Sequence Variants of an Antibody Fv Modelled Against EthD

The target is the ethyl tert-butyl ether degradation protein EthD from Pseudomonadaceae.

Target sequence: MYCVTVIYPRAEDGHFDFDYYRNQHIPHILKLLGDNVQRVELRRGLQAVDGTPAPFHCLLNTHILSAEQFQSVMAANADWVANDIPRYTNLQPIIQIDEIL

Starting Fv, numbered sequentially along each chain: VH: EVQLVQSGAEVKKPGESLKISCKGSGYWLSLDKIGWVRQMPGKGLEWMGIIYLLLNVARYSPSFQGQVTISADKSITTAYLQWSSLKASDTAMYYCARQNFNRDMNNVDLWGQGTLVTVSS VL: DIVMTQTPLSSPVTLGQPASISCRSSQSLVDSHGDTWLSWLQQRPGQPPRLLIYEASNRHSGVPDRFSGSGAGTDFTLKISRVEAEDVGVYYCMQMFQLPRTFGGGTKVEIK

Here is the predicted structure of the unmutated complex.
């Protein structure tokens, strides 16, 4: 079992449209990934534990069965993915594939 | 200021390999895309392919699929176009171009100066 | 692949007179959000291409206002209201709606 973690680090003058992300972008991605997707969790960063501003403005975890199928689907749809992100944010995502231990 | 600077002109023989570069003078945003365009002598522009820096994924025009390799090294803000075995018909000017991340300017806003590749016996 | 058909192939123009370049796509370039994925490029003699117009009608930064783009769907026009000597070159339309990206065949603007 794997997790794809998408992190949007906080940036000066950053903005993030959670309504578009939740209701437009994520549903499209989940449709492309199909039955590979087992669980999805969207988080809004509130603050760091020490009370300073949250280092991550948005975090998405997607549990998947096959990392290879994920990479294949994303490669086939790379133009759409890259073009849709500016519609909801000016933040630059960091994307990581994890093994669930 | 962002600028795309390409490697210098190349004179090669058929069968030789070649890797030309396209270096950004600033930083690259993870959502920037770098495309490659061929212009044969006296001809128009031909789209060869593009690399999506976010996913490190290259996509190719059908005419160039299997003929070239497009890659990038984000740590040095450089994209590459590579041939394993050049042909005389590869003689052309090659441009790199950036597709801007900015939503209001989602277009091909920067072009490299071009790299002339001459392949002759 | 989206075919881009550009006319005329050559446009000789007297200095100070207008020029008009047509571009047609084999399918609509308008996405589900209403954005039009057509760009106009200029290539002056001996120079790389440069962006003139993006999203069919928006002038790129630093482009003189004598350049204007119009059109929607499949029919697009680039106009130069008063041609200057520096406008000599080849003009291309380019669709960015889908992969592969495709160019029009080019229109050479010359001073006669």
């Amino acid at each position: 079992m794997y997790c794809v973690t998408v992190i949007y680090p906080r940036a000066e003058d950053g903005h993030f449209d959670f309504d578009y992300y939740r209701n437009q972008h994520i549903p499209h991605i989940l449709k492309l990934l199909g039955d590979n997707v087992q669980r999805v969790e969207l988080r809004r960063g509130l603050q760091a534990v020490d009370g300073t501003p949250a280092p991550f403005h948005c975090l998405l975890n997607t549990h998947i069965l096959s990392a290879e199928q994920f990479q294949s689907v994303m490669a086939a749809n790379a133009d759409w993915v890259a073009n849709d992100i500016p519609r909801y944010t000016n933040l630059q995502p960091i994307i990581q594939i994890d093994e669930i231990l | 200021e962002v600028q795309l600077v390409q490697s210098g002109a190349e004179v090669k023989k058929p069968g030789e390999s070649l890797k030309i570069s396209c270096k950004g003078s600033g930083y690259w945003l993870s959502l920037d895309k770098i495309g490659w365009v061929r212009q044969m002598p006296g001809k128009g522009l031909e789209w060869m392919g593009i690399i999506y820096l976010l996913l490190n994924v290259a996509r190719y025009s059908p005419s160039f699929q299997g003929q070239v390799t497009i890659s990038a090294d984000k740590s040095i803000t450089t994209a590459y176009l590579q041939w394993s075995s050049l042909k005389a018909s590869d003689t052309a000017m090659y441009y790199c171009a950036r597709q801007n991340f900015n939503r209001d300017m989602n277009n091909v806003d920067l072009w490299g100066q071009g790299t002339l590749v001459t392949v002759s016996s | 692949d989206i075919v881009m058909t550009q006319t005329p192939l050559s446009s000789p123009v007297t200095l100070g007179q207008p020029a008009s370049i047509s571009c047609r796509s084999s399918q609509s370039l308008v996405d589900s959000h209403g954005d039009t994925w057509l760009s106009w490029l200029q290539q002056r003699p001996g120079q790389p291409p440069r962006l003139l117009i993006y999203e069919a009608s928006n002038r790129h930064s630093g482009v003189p206002d004598r350049f204007s783009g119009s059109g929607a769907g499949t029919d697009f026009t680039l106009k130069i209201s008063r041609v200057e000597a520096e406008d000599v070159g080849v003009y291309y339309c380019m669709q960015m709606f889908q992969l592969p990206r495709t160019f029009g065949g080019g229109t050479k603007v010359e001073i006669k």

All structures and binding effects described here are inferred by computation rather than observed.

1. The design carrying VH R103L/VL R101G shows a large loss of predicted affinity. In the starting sequence, VH R103 lies against target R87 and hydrogen-bonds to its backbone, while VL R101 forms a salt bridge with target D79. Neither replacement offers such polar side-chain interactions, which may explain why the design cannot be placed reliably on the target.

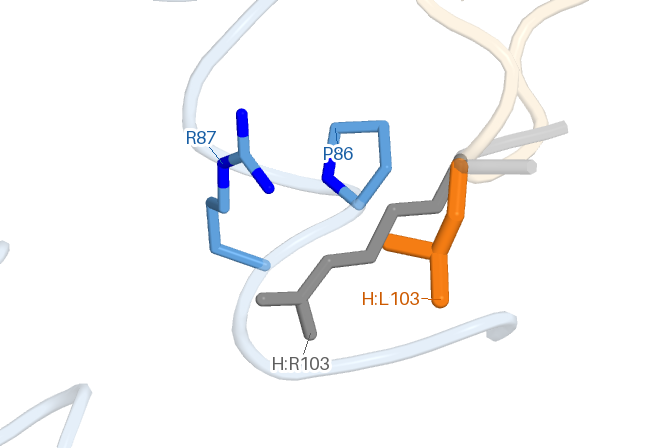
VH R103L beside target P86 and R87, with the old side chain gray, the new one orange and target residues blue. Here and below, any dashes link polar atoms that lie close in one sampled model; some don't hold up in repeat predictions, and the text doesn't count them.

2. The predicted consequence of VH L29S/N102T is strengthened binding. In CDR-H1, VH S29 hydrogen-bonds to target Q92, where leucine only packed, and a hydroxyl plausibly suits that amide better. VH T102 grazes target P86, whereas asparagine had no stable contact. Either edit could be responsible, and both enter the parent sequence, the running best on which later designs are built.

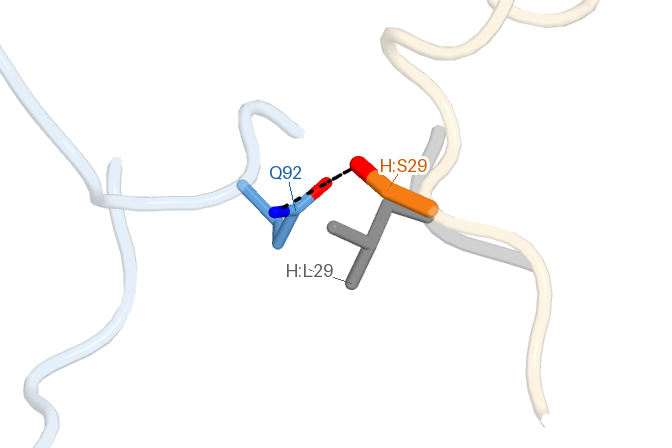
VH L29S beside target Q92.

3. According to the structural model, VL L99I leaves binding essentially unaffected. Both isomers rest against target D79 from CDR-L3, suggesting that this contact tolerates a shift in branching. The parent sequence keeps leucine.

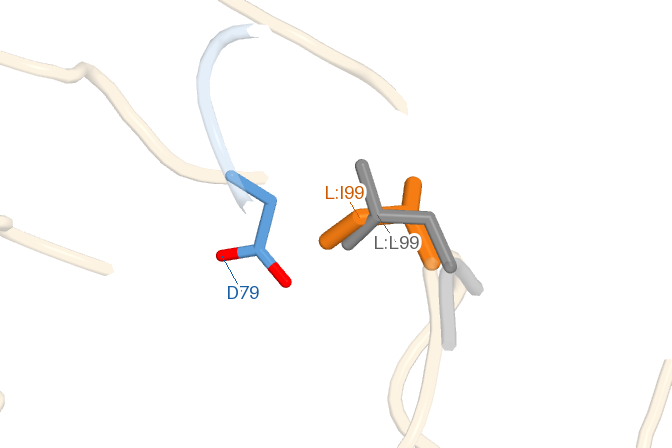
VL L99I beside target D79.

4. If VH K33N/L54I is introduced, predicted binding stays about level. VH K33 packs against target A82 and hydrogen-bonds to target N83, while the shorter asparagine only brushes A82. In CDR-H2, VH I54 adds target P93 to the existing contact with I95, and VH L55 and V57 gain contacts with target V81 and A78, respectively. This packing may offset the lost hydrogen bonds, including that of VH S29. Neither edit is retained.

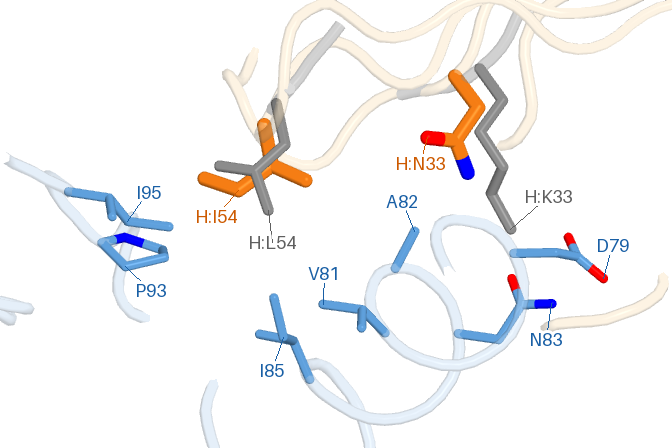
VH K33N/L54I among target A82, N83, P93, I95 and their neighbours.

5. The VH Y52F/R103Y design loses predicted affinity. VH F52 preserves the ring's packing against target A78, D79 and A82 but lacks the hydroxyl that bonded to D79. VH Y103 gives up arginine's glancing contacts with target H15, P86 and R87. Elsewhere, VH F101 settles against target P86 and VH S29 loses its bond to target Q92. The missing hydrogen bonds are a plausible cause, and the parent sequence stands.

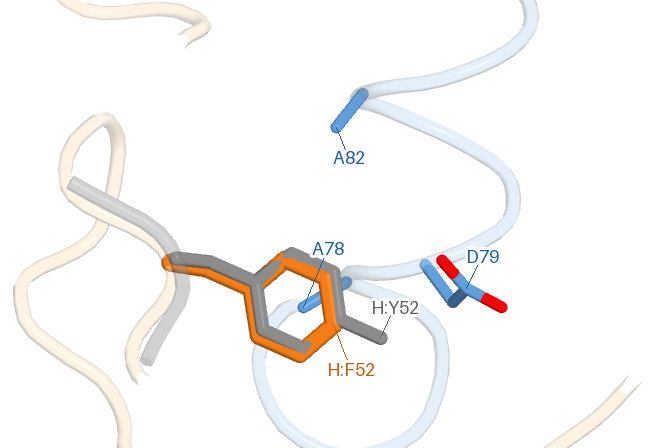
VH Y52F beside target A78, D79 and A82.

6. The expected consequence of VH T102M/M105Q is weakened binding. In CDR-H3, VH M105 lies against target N83 and P86, and VH T102 just reaches P86. Neither replacement holds a contact. Methionine probably suits the nonpolar proline ring better than glutamine does, although the edits are not separated. Both are discarded.

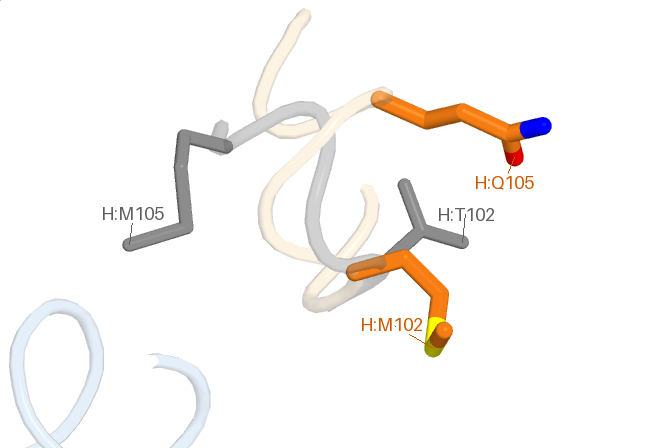
VH T102M/M105Q, with the previous binder superimposed on the new pose and no target residue near enough to draw.

7. In the structural model, VH S29G/F101M decreases binding. Glycine has no hydroxyl to bond with target Q92 and scarcely meets it. VH M101 packs against target N83, replacing the ring's light contacts with target P86 and Q92, while VH L31 gains contact with P86. The new packing apparently fails to compensate, and the pair is dropped.

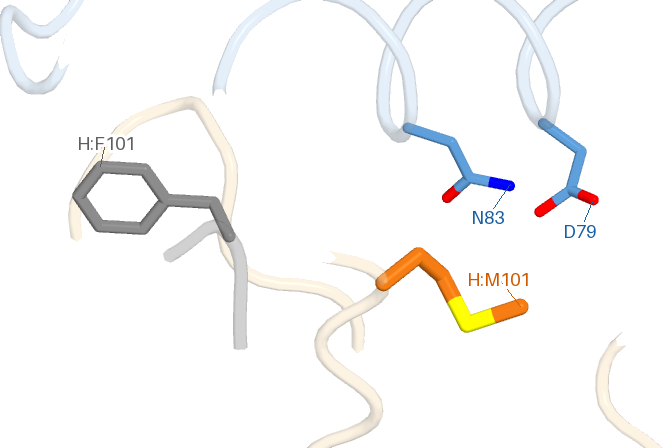
VH F101M near target D79 and N83, with the previous binder superimposed on the new pose.

8. If VH F101L is made alone, predicted binding goes down. Leucine packs against target A82, whereas phenylalanine only skims target P86 and Q92, so the contacts do not readily explain the loss. The ring may help shape CDR-H3, and it stays in the parent sequence.

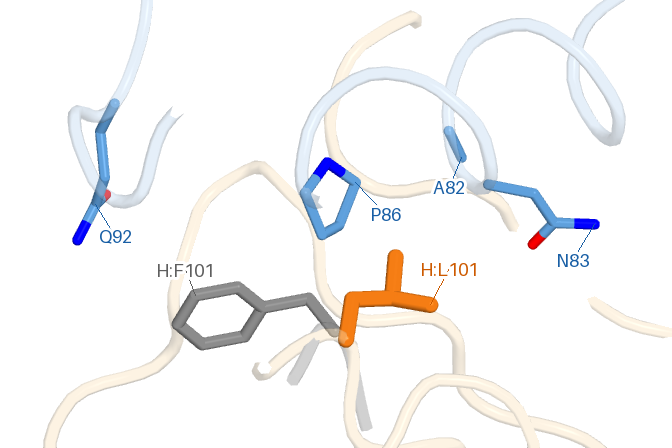
VH F101L among target A82, N83, P86 and Q92.

9. The VH N100R design gains predicted affinity. Neither residue makes a lasting target contact, but the surroundings shift. VH F101 now packs against target N83 and R87, VH L31 exchanges target P93 for P86, and VH K33 leaves target A82. The benefit is therefore probably indirect, perhaps through repositioning of CDR-H3. The edit joins the parent sequence.

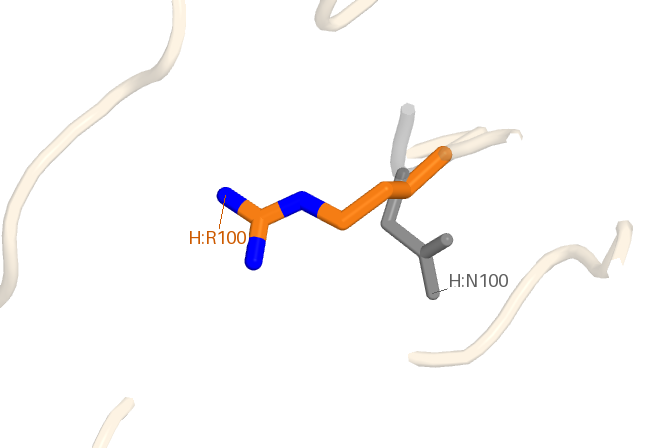
VH N100R, with no target residue near enough to draw.

10. The computed consequence of VH K33L/V57F is greatly weakened binding. In the current parent sequence, VH K33 forms a salt bridge with target D79 and a hydrogen bond with target N83. Leucine can make neither and only grazes target D79 and A82. VH F57 reaches target A78 as well as A75, while VH L55 loses A78 and VH F101 loses target R87. Lost polar pairing, crowding by the new ring, or both may be responsible. The edits are set aside.

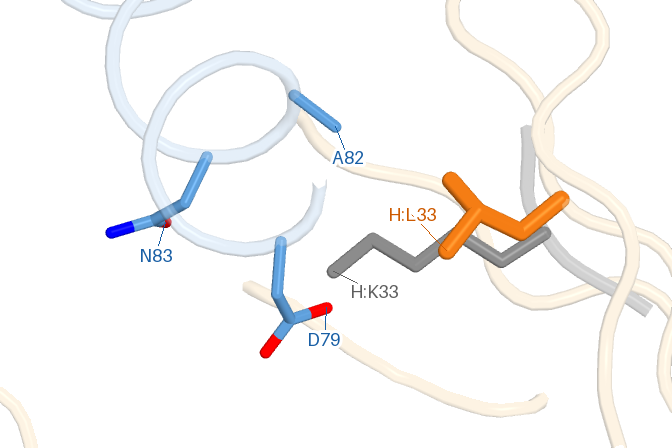
VH K33L beside target D79, A82 and N83.

11. According to the model, VH Y52Q/T102L sharply decreases binding. The edits remove the ring and hydroxyl with which VH Y52 engages target A78 and D79, and enlarge a residue at the edge of target P86. No dependable bound structure emerges, so the new contacts are unknown and the tyrosine's loss is only a likely cause. The parent sequence is unchanged.

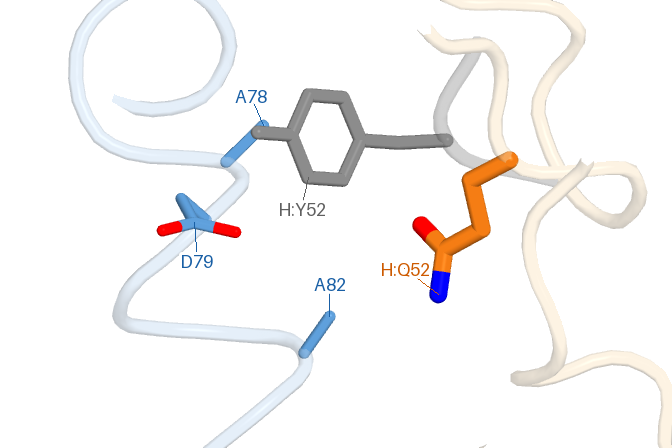
VH Y52Q superimposed on the earlier design's pose, beside target A78, D79 and A82.

12. If VH Y52Q/R59I is introduced, predicted binding falls steeply. VH Q52 packs against target A78 and A82 and bonds to the A78 backbone, but the hydrogen bond to target D79 is gone. VH I59 cannot reproduce arginine's bonds to the backbone of target A75 and A76, and merely brushes A78 and D79. Although VH V57 gains contact with target A78, this helical stretch seems to favor the original polar anchors. Neither edit is kept.

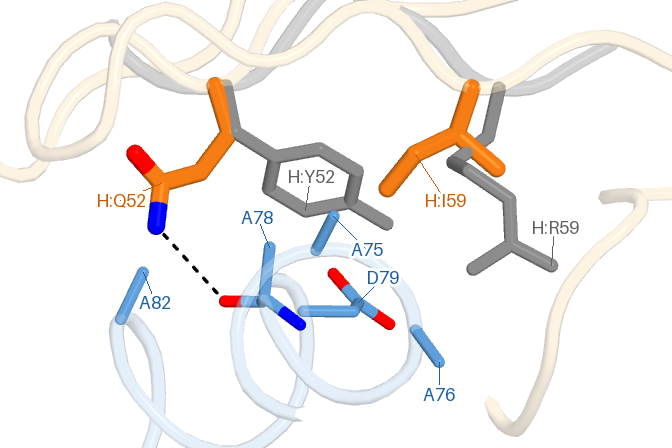
VH Y52Q/R59I beside target A75, A76, A78, D79 and A82.

13. The VH S30H/R59F design shows a loss of predicted affinity. VH H30 keeps the backbone hydrogen bond to target Q92 but replaces serine's side-chain bond with packing. VH F59, lacking any side-chain donor, loses hold of target A75 and A76. A new bond from VH Y27 to target Q92 appears insufficient compensation, and the parent sequence stands.

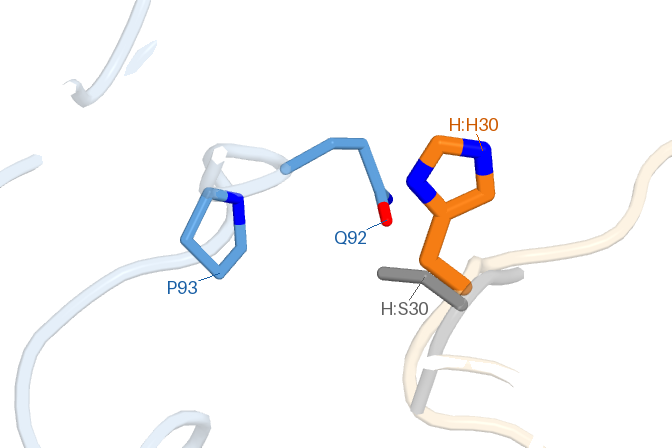
VH S30H beside target Q92 and P93.

14. The modelled consequence of VH S29F/VL W37Y is weakened binding. VH F29 rests against target Q92 without serine's hydrogen bond. In CDR-L1, VL Y37 bonds to target R87 in place of tryptophan's packing against target N83, and VH F101 loses contact with R87. The cost cannot be assigned to either edit alone, and the pair is not carried forward.

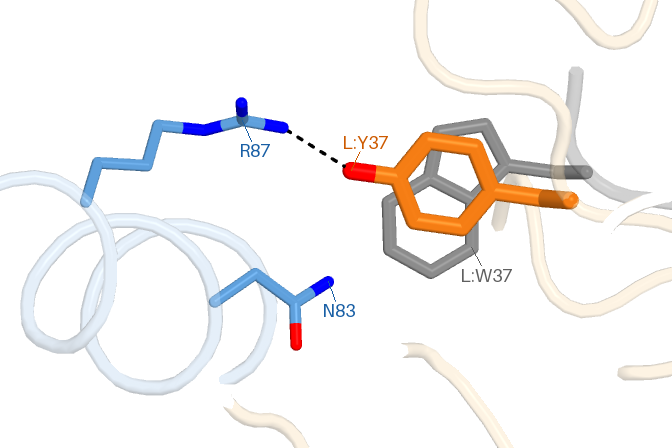
VL W37Y beside target N83 and R87.

15. The structural model indicates that VH R59V/F101Y decreases binding. VH V59 loses the backbone bonds to target A75 and A76, while VH Y101 retains target N83 and P86 but not R87. Three nonpolar replacements of VH R59 have now accompanied losses, suggesting that its long, hydrogen-donating side chain matters, though each came with another edit. Both edits are discarded.

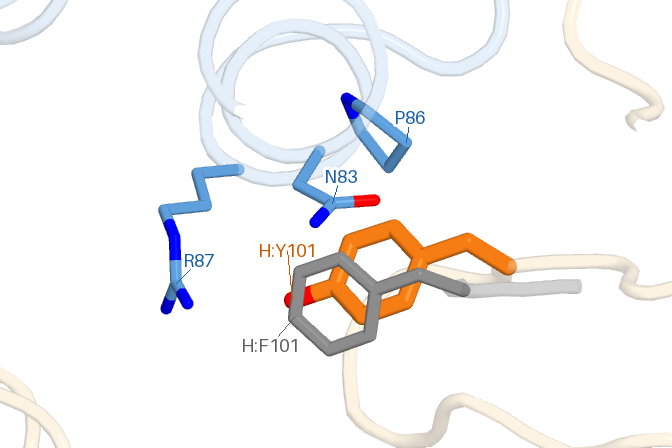
VH F101Y beside target N83, P86 and R87.

16. If VH K33H is made, predicted binding goes down. Histidine, shorter and mostly uncharged, packs against target A82 without lysine's bonds to target D79 and N83. Nearby, VH S30 loses its side-chain bond to target Q92 and VH L31 leaves target P86, while VH Y27 gains target Q92 and VH L54 gains target P93. Since the design with asparagine here held level, the ring's fit may matter as well as the lost bonds. The edit is dropped.

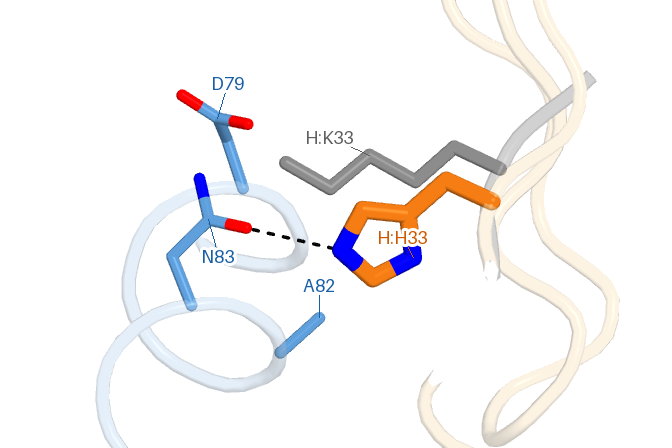
VH K33H beside target D79, A82 and N83.

17. The VH N107A/VL H60Y design shows a gain in predicted affinity. These positions, in CDR-H3 and CDR-L2 respectively, have no stable target contact before or after, and the salt bridge from VH K33 to target D79 disappears. The contacts thus leave the gain unexplained. Both edits enter the parent sequence.

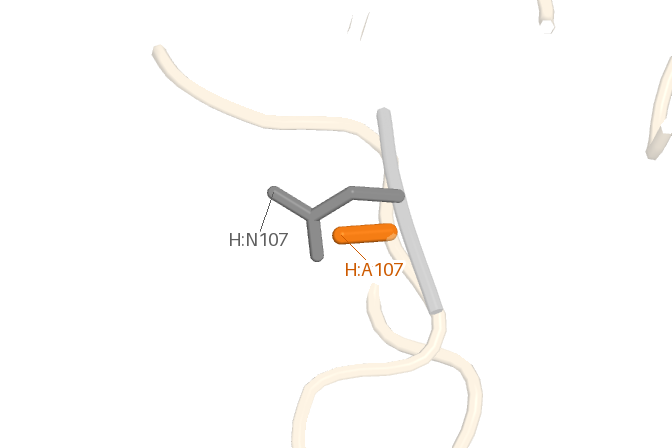
VH N107A, with no target residue near enough to draw.

18. The predicted consequence of VH K33S/VL W37Y is strengthened binding. Both positions release target N83: VH S33 makes no lasting contact, and VL Y37 hydrogen-bonds to target R87. VH Y27 replaces VH S29 in bonding to target Q92, VH L54 gains target P93, and VH V57 gains target A78, while VH L31 and F101 leave target P86. A small serine may let neighbouring loops settle, but VL W37Y also appeared in design 14, so the outcome seems to depend on the accompanying residues. Both edits are kept.

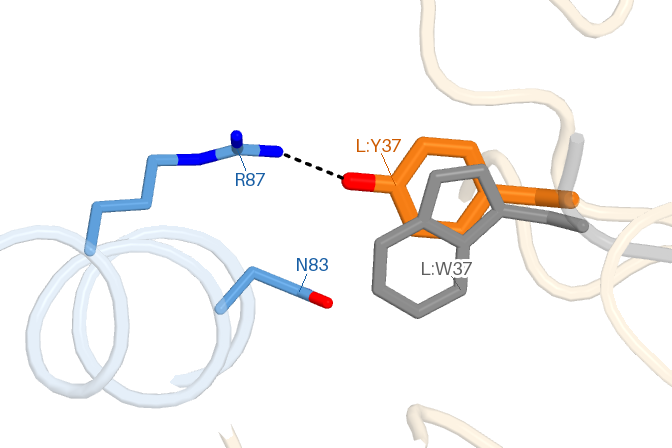
VL W37Y beside target N83 and R87.

Design 18 is the best overall, combining VH L29S/K33S/N100R/N102T/N107A with VL W37Y/H60Y. Its interface is confidently modelled, and its predicted binding is far stronger than that of the starting sequence.

Final sequence: VH: EVQLVQSGAEVKKPGESLKISCKGSGYWSSLDSIGWVRQMPGKGLEWMGIIYLLLNVARYSPSFQGQVTISADKSITTAYLQWSSLKASDTAMYYCARQRFTRDMNAVDLWGQGTLVTVSS VL: DIVMTQTPLSSPVTLGQPASISCRSSQSLVDSHGDTYLSWLQQRPGQPPRLLIYEASNRYSGVPDRFSGSGAGTDFTLKISRVEAEDVGVYYCMQMFQLPRTFGGGTKVEIK

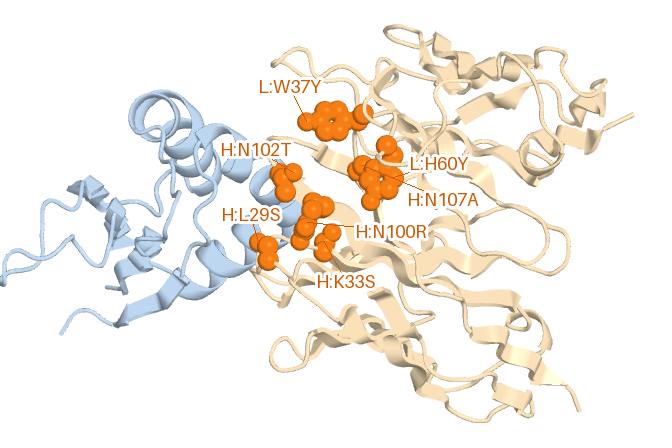
The final complex, with the target pale blue, the binder pale orange and side chains that differ from the start as orange spheres.

The predictions favor a binder that supplies polar partners for three target side chains. Target D79 takes a hydrogen bond from VH Y52 and a salt bridge from VL R101. Target R87 pairs with the acidic VL D31 and D35, bonds to VL Y37 and lies against VL H33, which also bonds to target Y20. Target Q92 is met by VH Y27 and S30. In addition, VH R59 provides a long donor for the backbone of target A76, and VH N106 bonds to target N83.

Around these anchors, the models favor aliphatic packing: VH L31 and L54 on the patch formed by target I85, P93 and I95, VH L55 and V57 across target M74, A75 and A78, and leucine or isoleucine at VL 99. They also favor phenylalanine at VH 101, beside target A82 and N83, and arginine at VH 100 despite its lack of direct contact. Single edits argue against leucine at VH 101 and histidine at VH 33. Paired edits argue, less conclusively, against leucine at VH 33, nonpolar residues at VH 59, and replacing VH Y52, VH M105, VH R103 or VL R101.